# Mutating a minibinder against a DUF1311 protein

A phenylalanine, flanked by an isoleucine and a valine on a strand edge, marked the binding site on the target, a DUF1311 domain-containing protein from the Telluria group. All structures and binding effects here were computed, so however plausible, they remain unmeasured predictions.

Target sequence: MMKKVFAALLLCASGSALAYSSCGWHSDLEGVPCLSQEYQRAQRELNDRYSSLTLRLDNRGREQLERSQQEWKKTRVERCTRREGNSIFVDLDCGISRTDTRTRFLKERLDECYRSGCINERLKERP

Starting binder, 65 residues: MKEDKKPYKFKLYGSNPDGEAKAEITVRIDEDGKYTFEAFEEDEEISESTIAIVSDMFDIEEIEE

Modelled complex:
Amino acid sequence: MMKKVFAALLLCASGSALAYSSCGWHSDLEGVPCLSQEYQRAQRELNDRYSSLTLRLDNRGREQLERSQQEWKKTRVERCTRREGNSIFVDLDCGISRTDTRTRFLKERLDECYRSGCINERLKERP
Amino acid sequence: MKEDKKPYKFKLYGSNPDGEAKAEITVRIDEDGKYTFEAFEEDEEISESTIAIVSDMFDIEEIEE
């Protein structure tokens, strides 16, 4: 009789792990420079993708993208910050994660432009 | 965001929001209603990366003199 222990493929739940940047690991003493650099990386990538997409759009598409981008920026502030009097608390991990998600959305829209043509109605979304 | 003339104190946190802030900066409104960046405490150095983050997130312009 052969005993086989089937190792179940343990797919780790990915939801919680996405809440941490690479700087969260053992970085309490080094947190500020790393998170600041990570946020600036995320913002540069967003700006680059936004610029690339803008170059492919007609004027109507650019106006729709600008509107949704401004609304997305407001949502990032609303979700990633809180205010207590004159103190404003900013969650950098939230800001990085939402910025990377927006960049992925813009990249998907740009890829559509290359494959089959830009679809202006999809520019209204604010992930 | 340009509504208050009192200073704003920005505190930037990471994955441990209950700990000390990862970066801090003060934003003031001058007599002309323009925003300027200052160290959070008088003896601290100003981080340019913190300026960039706050400026990008909140549409705050820095005026150089």
């Amino acid at each position: 009789m052969m005993k086989k222990v089937f190792a179940a493929l343990l797919l780790c739940a990915s939801g919680s792990a996405l809440a941490y940047s690479s700087c969260g690991w053992h970085s309490d003493l080094e947190g500020v420079p790393c998170l600041s650099q990570e946020y600036q990386r995320a913002q540069r990538e967003l700006n680059d993708r936004y610029s690339s997409l803008t170059l492919r759009l007609d004027n109507r598409g650019r106006e729709q993208l600008e509107r949704s981008q401004q609304e997305w920026k407001k949502t990032r502030v609303e979700r990633c910050t809180r205010r207590e009097g004159n103190s404003i608390f900013v969650d950098l991990d939230c800001g990085i994660s939402r910025t990377d998600t927006r960049t992925r959305f813009l990249k998907e829209r740009l890829d559509e432009c290359y494959r089959s043509g830009c679809i202006n109605e999809r520019l209204k979304e604010r992930p | 965001m340009k509504e208050d003339k009192k200073p704003y104190k920005f505190k930037l946190y990471g994955s441990n929001p209950d700990g000390e802030a990862k970066a801090e900066i003060t934003v003031r409104i001058d007599e002309d209603g323009k925003y300027t960046f200052e160290a959070f405490e008088e003896d601290e150095e100003i981080s340019e990366s913190t300026i960039a983050i706050v400026s990008d997130m909140f549409d705050i312009e820095e005026i150089e003199e």

The binder's first strand paired with the target backbone from Asn86 to Leu92, while its first helix lay against target Ser36, Tyr39 and Gln43. Each trial mutated the incumbent, the best design up to that point.

## Trial 1

Binder Tyr8 to Thr, Ala23 to Leu, Ile53 to Asp and Asp59 to Glu were together predicted to destabilize the complex greatly. No reliable binding mode emerged. Tyr8 had hydrogen-bonded to target Arg83, and Ile53 had rested against target Ser36, Tyr39 and Leu92. A charge in that partly hydrophobic patch may have been costly, but no mutation was isolated.

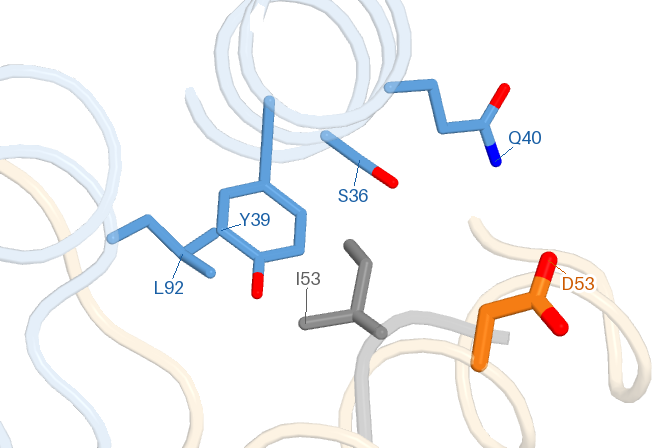
Binder Ile53 to Asp near target Ser36, Tyr39 and Leu92, with the old side chain gray, the new one orange and target residues blue. Each close-up shows one of several predicted models, with close polar atoms joined by dashes; the text follows the consensus of the predictions, so the two can differ.

## Trial 2

With binder Leu12 to Phe, Ser15 to Arg, Lys22 to Arg and Phe58 to Ile, predicted affinity was much lower. Arg15 and Arg22 formed salt bridges to target Asp93 and Asp28, respectively, and Phe12 reached target Val32. However, the binder shifted, and Ile58 lost the phenylalanine's contacts with target Val77, Thr81, Ile88 and Val90. The new charge pairs may not have made up for that packing.

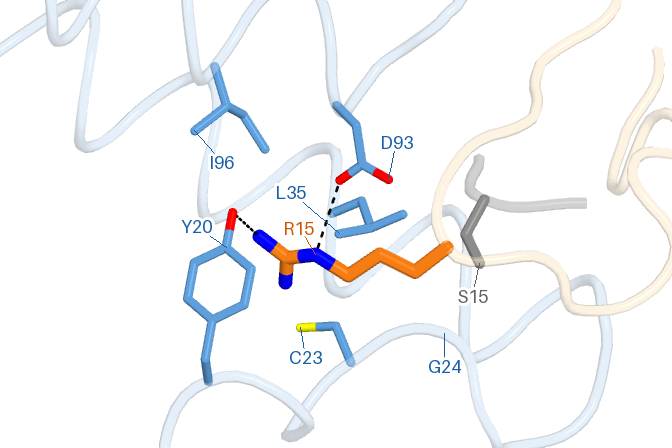
Binder Ser15 to Arg near target Tyr20, Leu35 and Asp93.

## Trial 3

Binder Gly19 to Glu was predicted to stabilize the complex. Neither residue at this loop position held a lasting contact with the target, and binder Lys22 left target Gly31 and Val32, so the contacts did not explain the gain. This design became the incumbent.

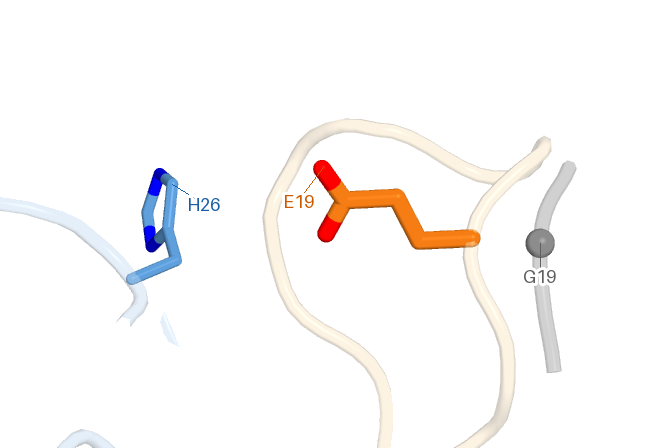
Binder Gly19 to Glu near target His26.

## Trial 4

Binder Asp59 to Ser sent computed binding sharply down. In the incumbent, this loop aspartate formed a salt bridge with target Lys73. Neutral serine made no persistent contact, which suggested that the charge pair mattered.

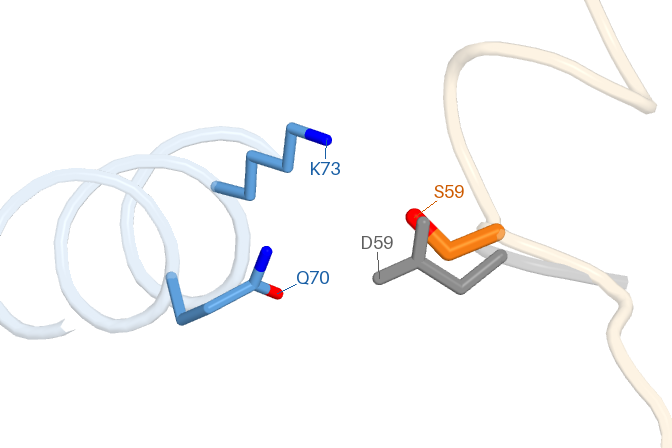
Binder Asp59 to Ser near target Gln70 and Lys73.

## Trial 5

After binder Met57 to Tyr, the design was expected to be a much weaker binder. Tyrosine kept this helix position's contacts with target Tyr39 and Val90, hydrogen-bonded to Tyr39, and reached target Val77 and Thr81. Binder Phe58 lost those last two partners, and binder Asp56 left target Gln43. The rigid ring seemed to crowd out its neighbor where flexible methionine had fitted.

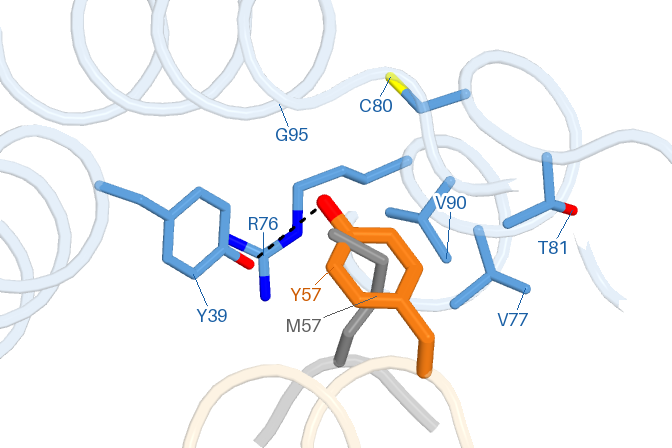
Binder Met57 to Tyr near target Tyr39, Val77, Thr81 and Val90.

## Trial 6

Binder Lys11 to Ile greatly reduced predicted binding. Isoleucine preserved the backbone hydrogen bonds to target Ile88 and Val90 and still lay against target Phe89. The binder moved somewhat, bringing its Tyr13 against target Val90 and Asp91, but nothing in the contacts accounted for so large a drop.

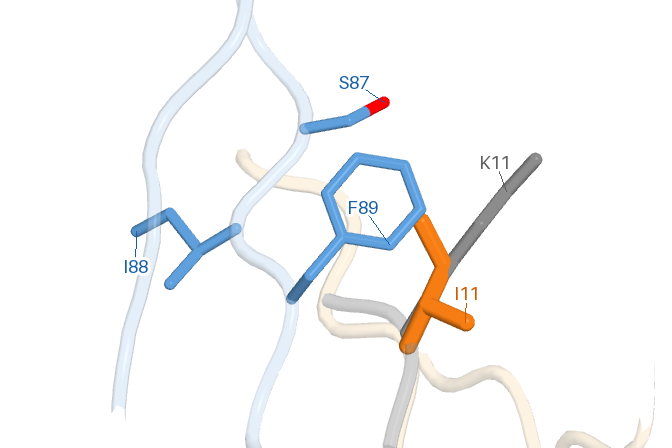
Binder Lys11 to Ile near target Ser87, Ile88 and Phe89.

## Trial 7

For binder Asp59 to Leu, predicted affinity was lower. The salt bridge to target Lys73 disappeared and the binder shifted: its Asp56 traded target Gln43 for Tyr39, and its Phe58 left target Val77 and Thr81. Leucine cost less than serine had, but both results pointed to a need for the negative charge.

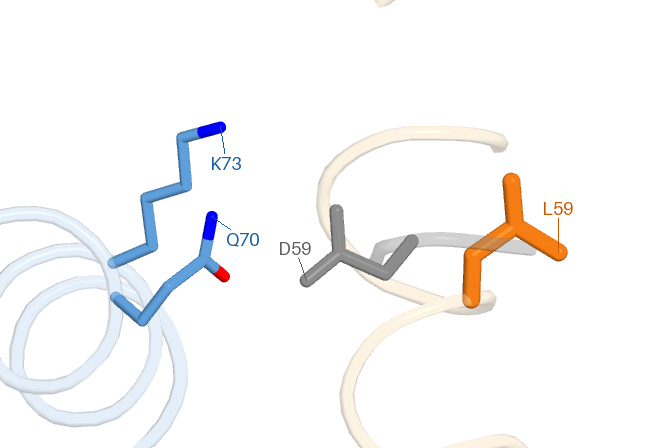
Binder Asp59 to Leu near target Gln70 and Lys73.

## Trial 8

Combining binder Glu19 to Met, Ala52 to Asn, Ile53 to Phe and Asp59 to Arg was predicted to destabilize the complex severely. The binder could not be placed with confidence. Arg59 put a positive charge where target Lys73 had met a negative one, and Phe53 added bulk where isoleucine had met target Ser36 and Tyr39. Either could have contributed.

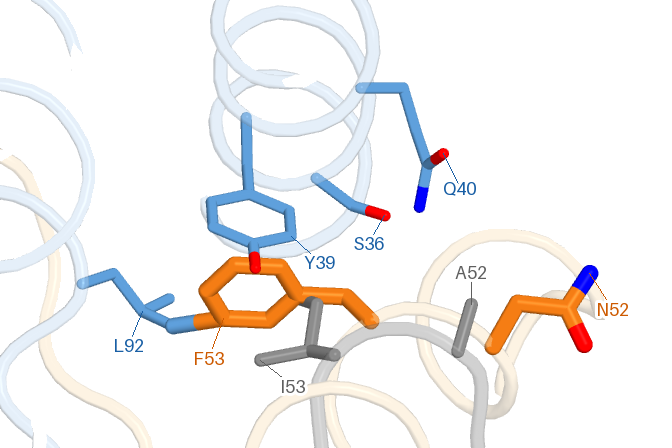
Binder Ile53 to Phe and Ala52 to Asn near target Ser36, Tyr39 and Gln40.

## Trial 9

Computed binding went down with binder Lys22 to Ala. From the second strand, the incumbent's lysine had lain against target Pro33 and Leu35, whereas alanine touched only target Val32. The long aliphatic stem of lysine probably supplied packing that a methyl group could not.

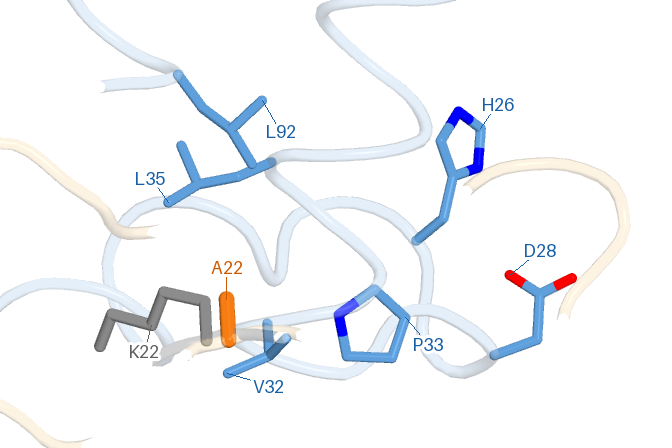
Binder Lys22 to Ala near target Val32, Pro33 and Leu35.

## Trial 10

Binder Tyr13 to Arg, Gly14 to Leu, Ala23 to Lys and Phe58 to Trp gave what was expected to be a weaker binder. It docked differently, with none of the new residues engaging the target consistently. Tyr13's contact with target Phe89 and its backbone bonds to target Val90 and Leu92 were gone, as was Phe58's packing. The cause could not be narrowed to one mutation.

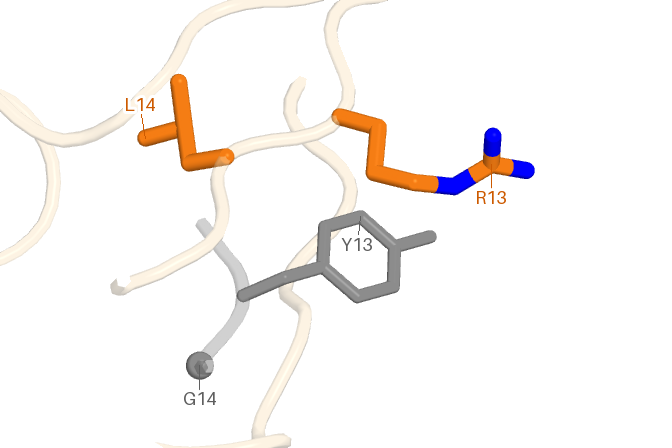
Binder Tyr13 to Arg and Gly14 to Leu, with the old binder overlaid on the new pose and no target residue near enough to draw.

## Trial 11

Predicted binding was reduced by binder Ser15 to Asn. This loop residue kept its backbone hydrogen bond to target Asp93 but lost the side-chain bond that serine made in the incumbent. The short hydroxyl presumably met the carboxylate better than the longer amide.

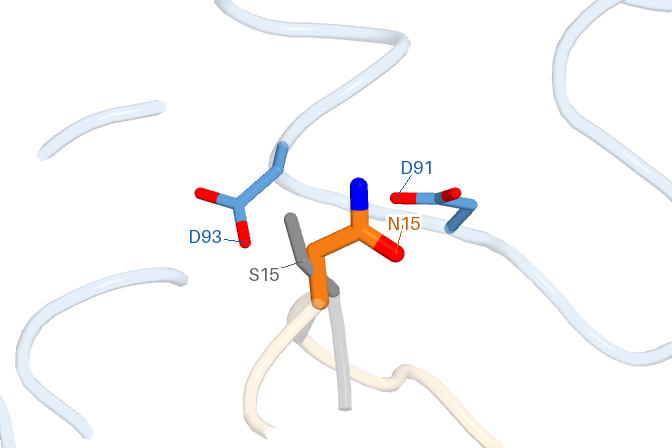
Binder Ser15 to Asn near target Asp91 and Asp93.

## Trial 12

Binder Leu12 to Ala left predicted affinity far lower. No dependable arrangement of the complex was found. Leucine had nestled against target Val90 and Leu92, so trimming it likely removed hydrophobic support for the paired strands.

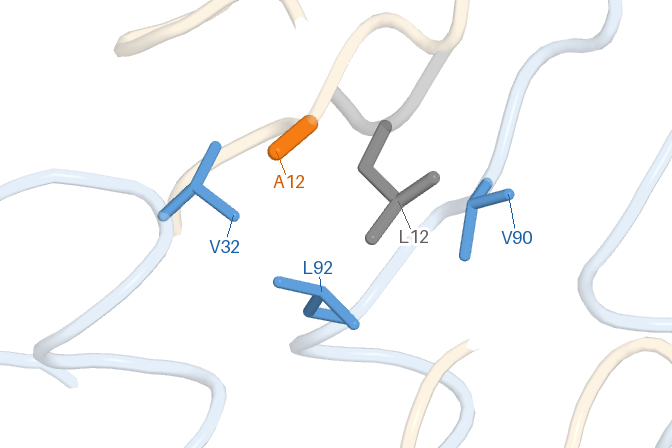
Binder Leu12 to Ala near target Val32, Val90 and Leu92.

## Trial 13

With binder Phe10 to Ile, Leu12 to Trp, Gly14 to Asn and Phe58 to Arg, computed binding went down steeply. The binder adopted another orientation, in which position 10 met target Leu29 instead of Ile88 and the other new residues found no regular partner. Disturbing several hydrophobic contacts at once probably dislodged it.

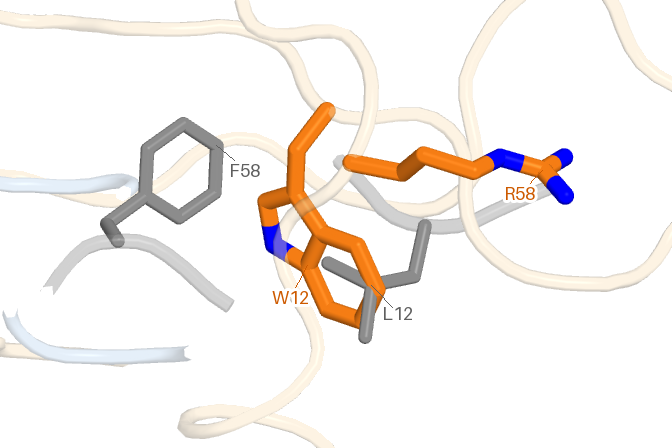
Binder Phe58 to Arg and Leu12 to Trp, with the old binder overlaid on the new pose and no target residue within drawing range.

## Trial 14

Binder Lys11 to His, Ala23 to Ser, Glu24 to Ile and Glu44 to Pro were jointly predicted to destabilize the complex greatly. The binder moved, yet His11 retained the strand pairing and added a hydrogen bond to target Ser87, while Ile24 reached target Val32. Proline may have strained the first helix, although replacing Lys11 alone had already been costly.

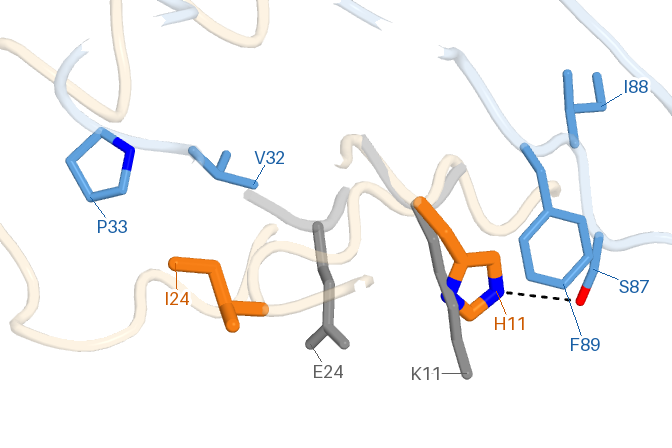
Binder Lys11 to His and Glu24 to Ile near target Val32, Ser87 and Phe89.

## Trial 15

Binder Pro7 to Glu, Tyr35 to Met, Glu45 to Ala and Ile60 to Val improved predicted binding. Proline had only grazed target Asn86, but Glu7 made a backbone hydrogen bond to it, perhaps extending the strand pairing. Ala45 brushed target Val32, while Met35 and Val60 had no stable target partners. Binder Ile46 also reached target Gly31, and binder Ser49 hydrogen-bonded to target Gln40. No single mutation could be credited, and all four entered the incumbent.

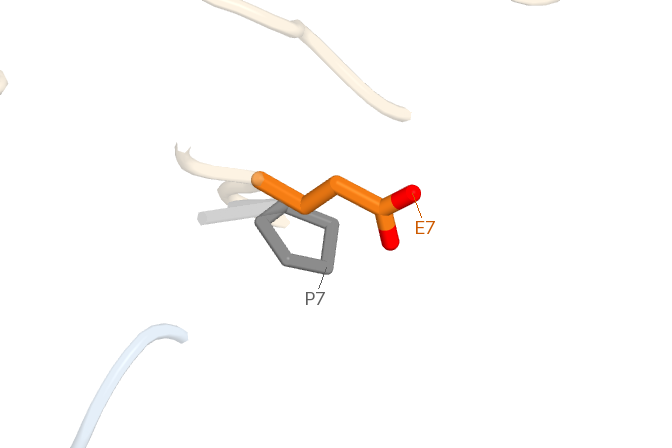
Binder Pro7 to Glu, with no target residue near enough to draw.

## Trial 16

On the new incumbent, binder Met57 to Tyr lowered predicted affinity. The ring met target Val77, Thr81 and Ile88 in place of Tyr39 and Val90. The binder shifted, losing the recent Ile46 contact and Ser49 hydrogen bond. As before, tyrosine appeared to intrude where binder Phe58 sat.

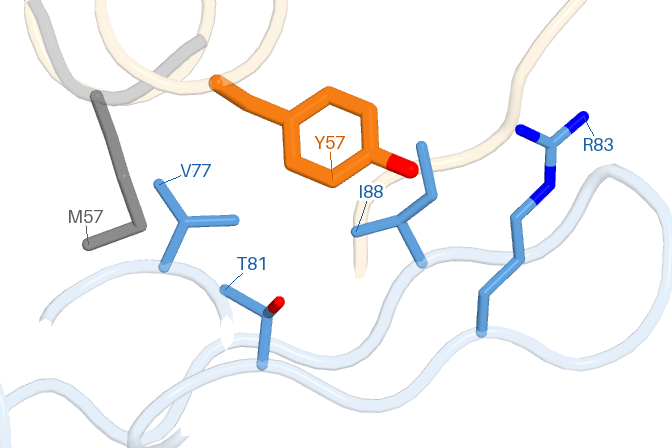
Binder Met57 to Tyr near target Val77, Thr81 and Ile88, with the old binder overlaid on the new pose.

## What the predictions favored

The best design came from trial 15 and carried Pro7 to Glu, Gly19 to Glu, Tyr35 to Met, Glu45 to Ala and Ile60 to Val. Its interface was modelled confidently, and it was expected to be a much stronger binder than the start.

Final binder: MKEDKKEYKFKLYGSNPDEEAKAEITVRIDEDGKMTFEAFEEDEAISESTIAIVSDMFDVEEIEE

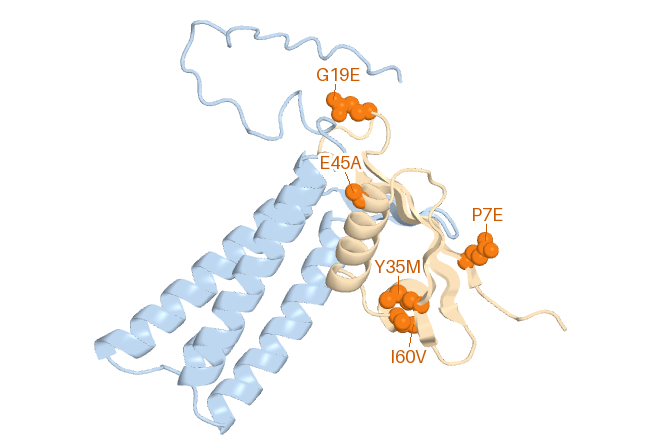
The final complex, with the target pale blue, the binder pale orange and side chains that differ from the start as orange spheres.

The predictions favored backbone pairing of binder residues 9, 11 and 13 with the target strand, backed by hydrophobic side chains: Leu12 against target Val90 and Leu92, and flexible Met57 against target Tyr39 and Val90. Binder Phe10, Tyr13, Ile53 and Phe58 also carried the interface, though they were only changed in combinations. Around them, the predictions preferred an acid at binder position 59 for target Lys73, a small hydroxyl at 15 for target Asp93, and long lysines at 11 and 22.

They argued against shrinking binder Leu12, placing tyrosine at 57, neutralizing Asp59, or accepting new polar contacts at the expense of existing hydrophobic packing.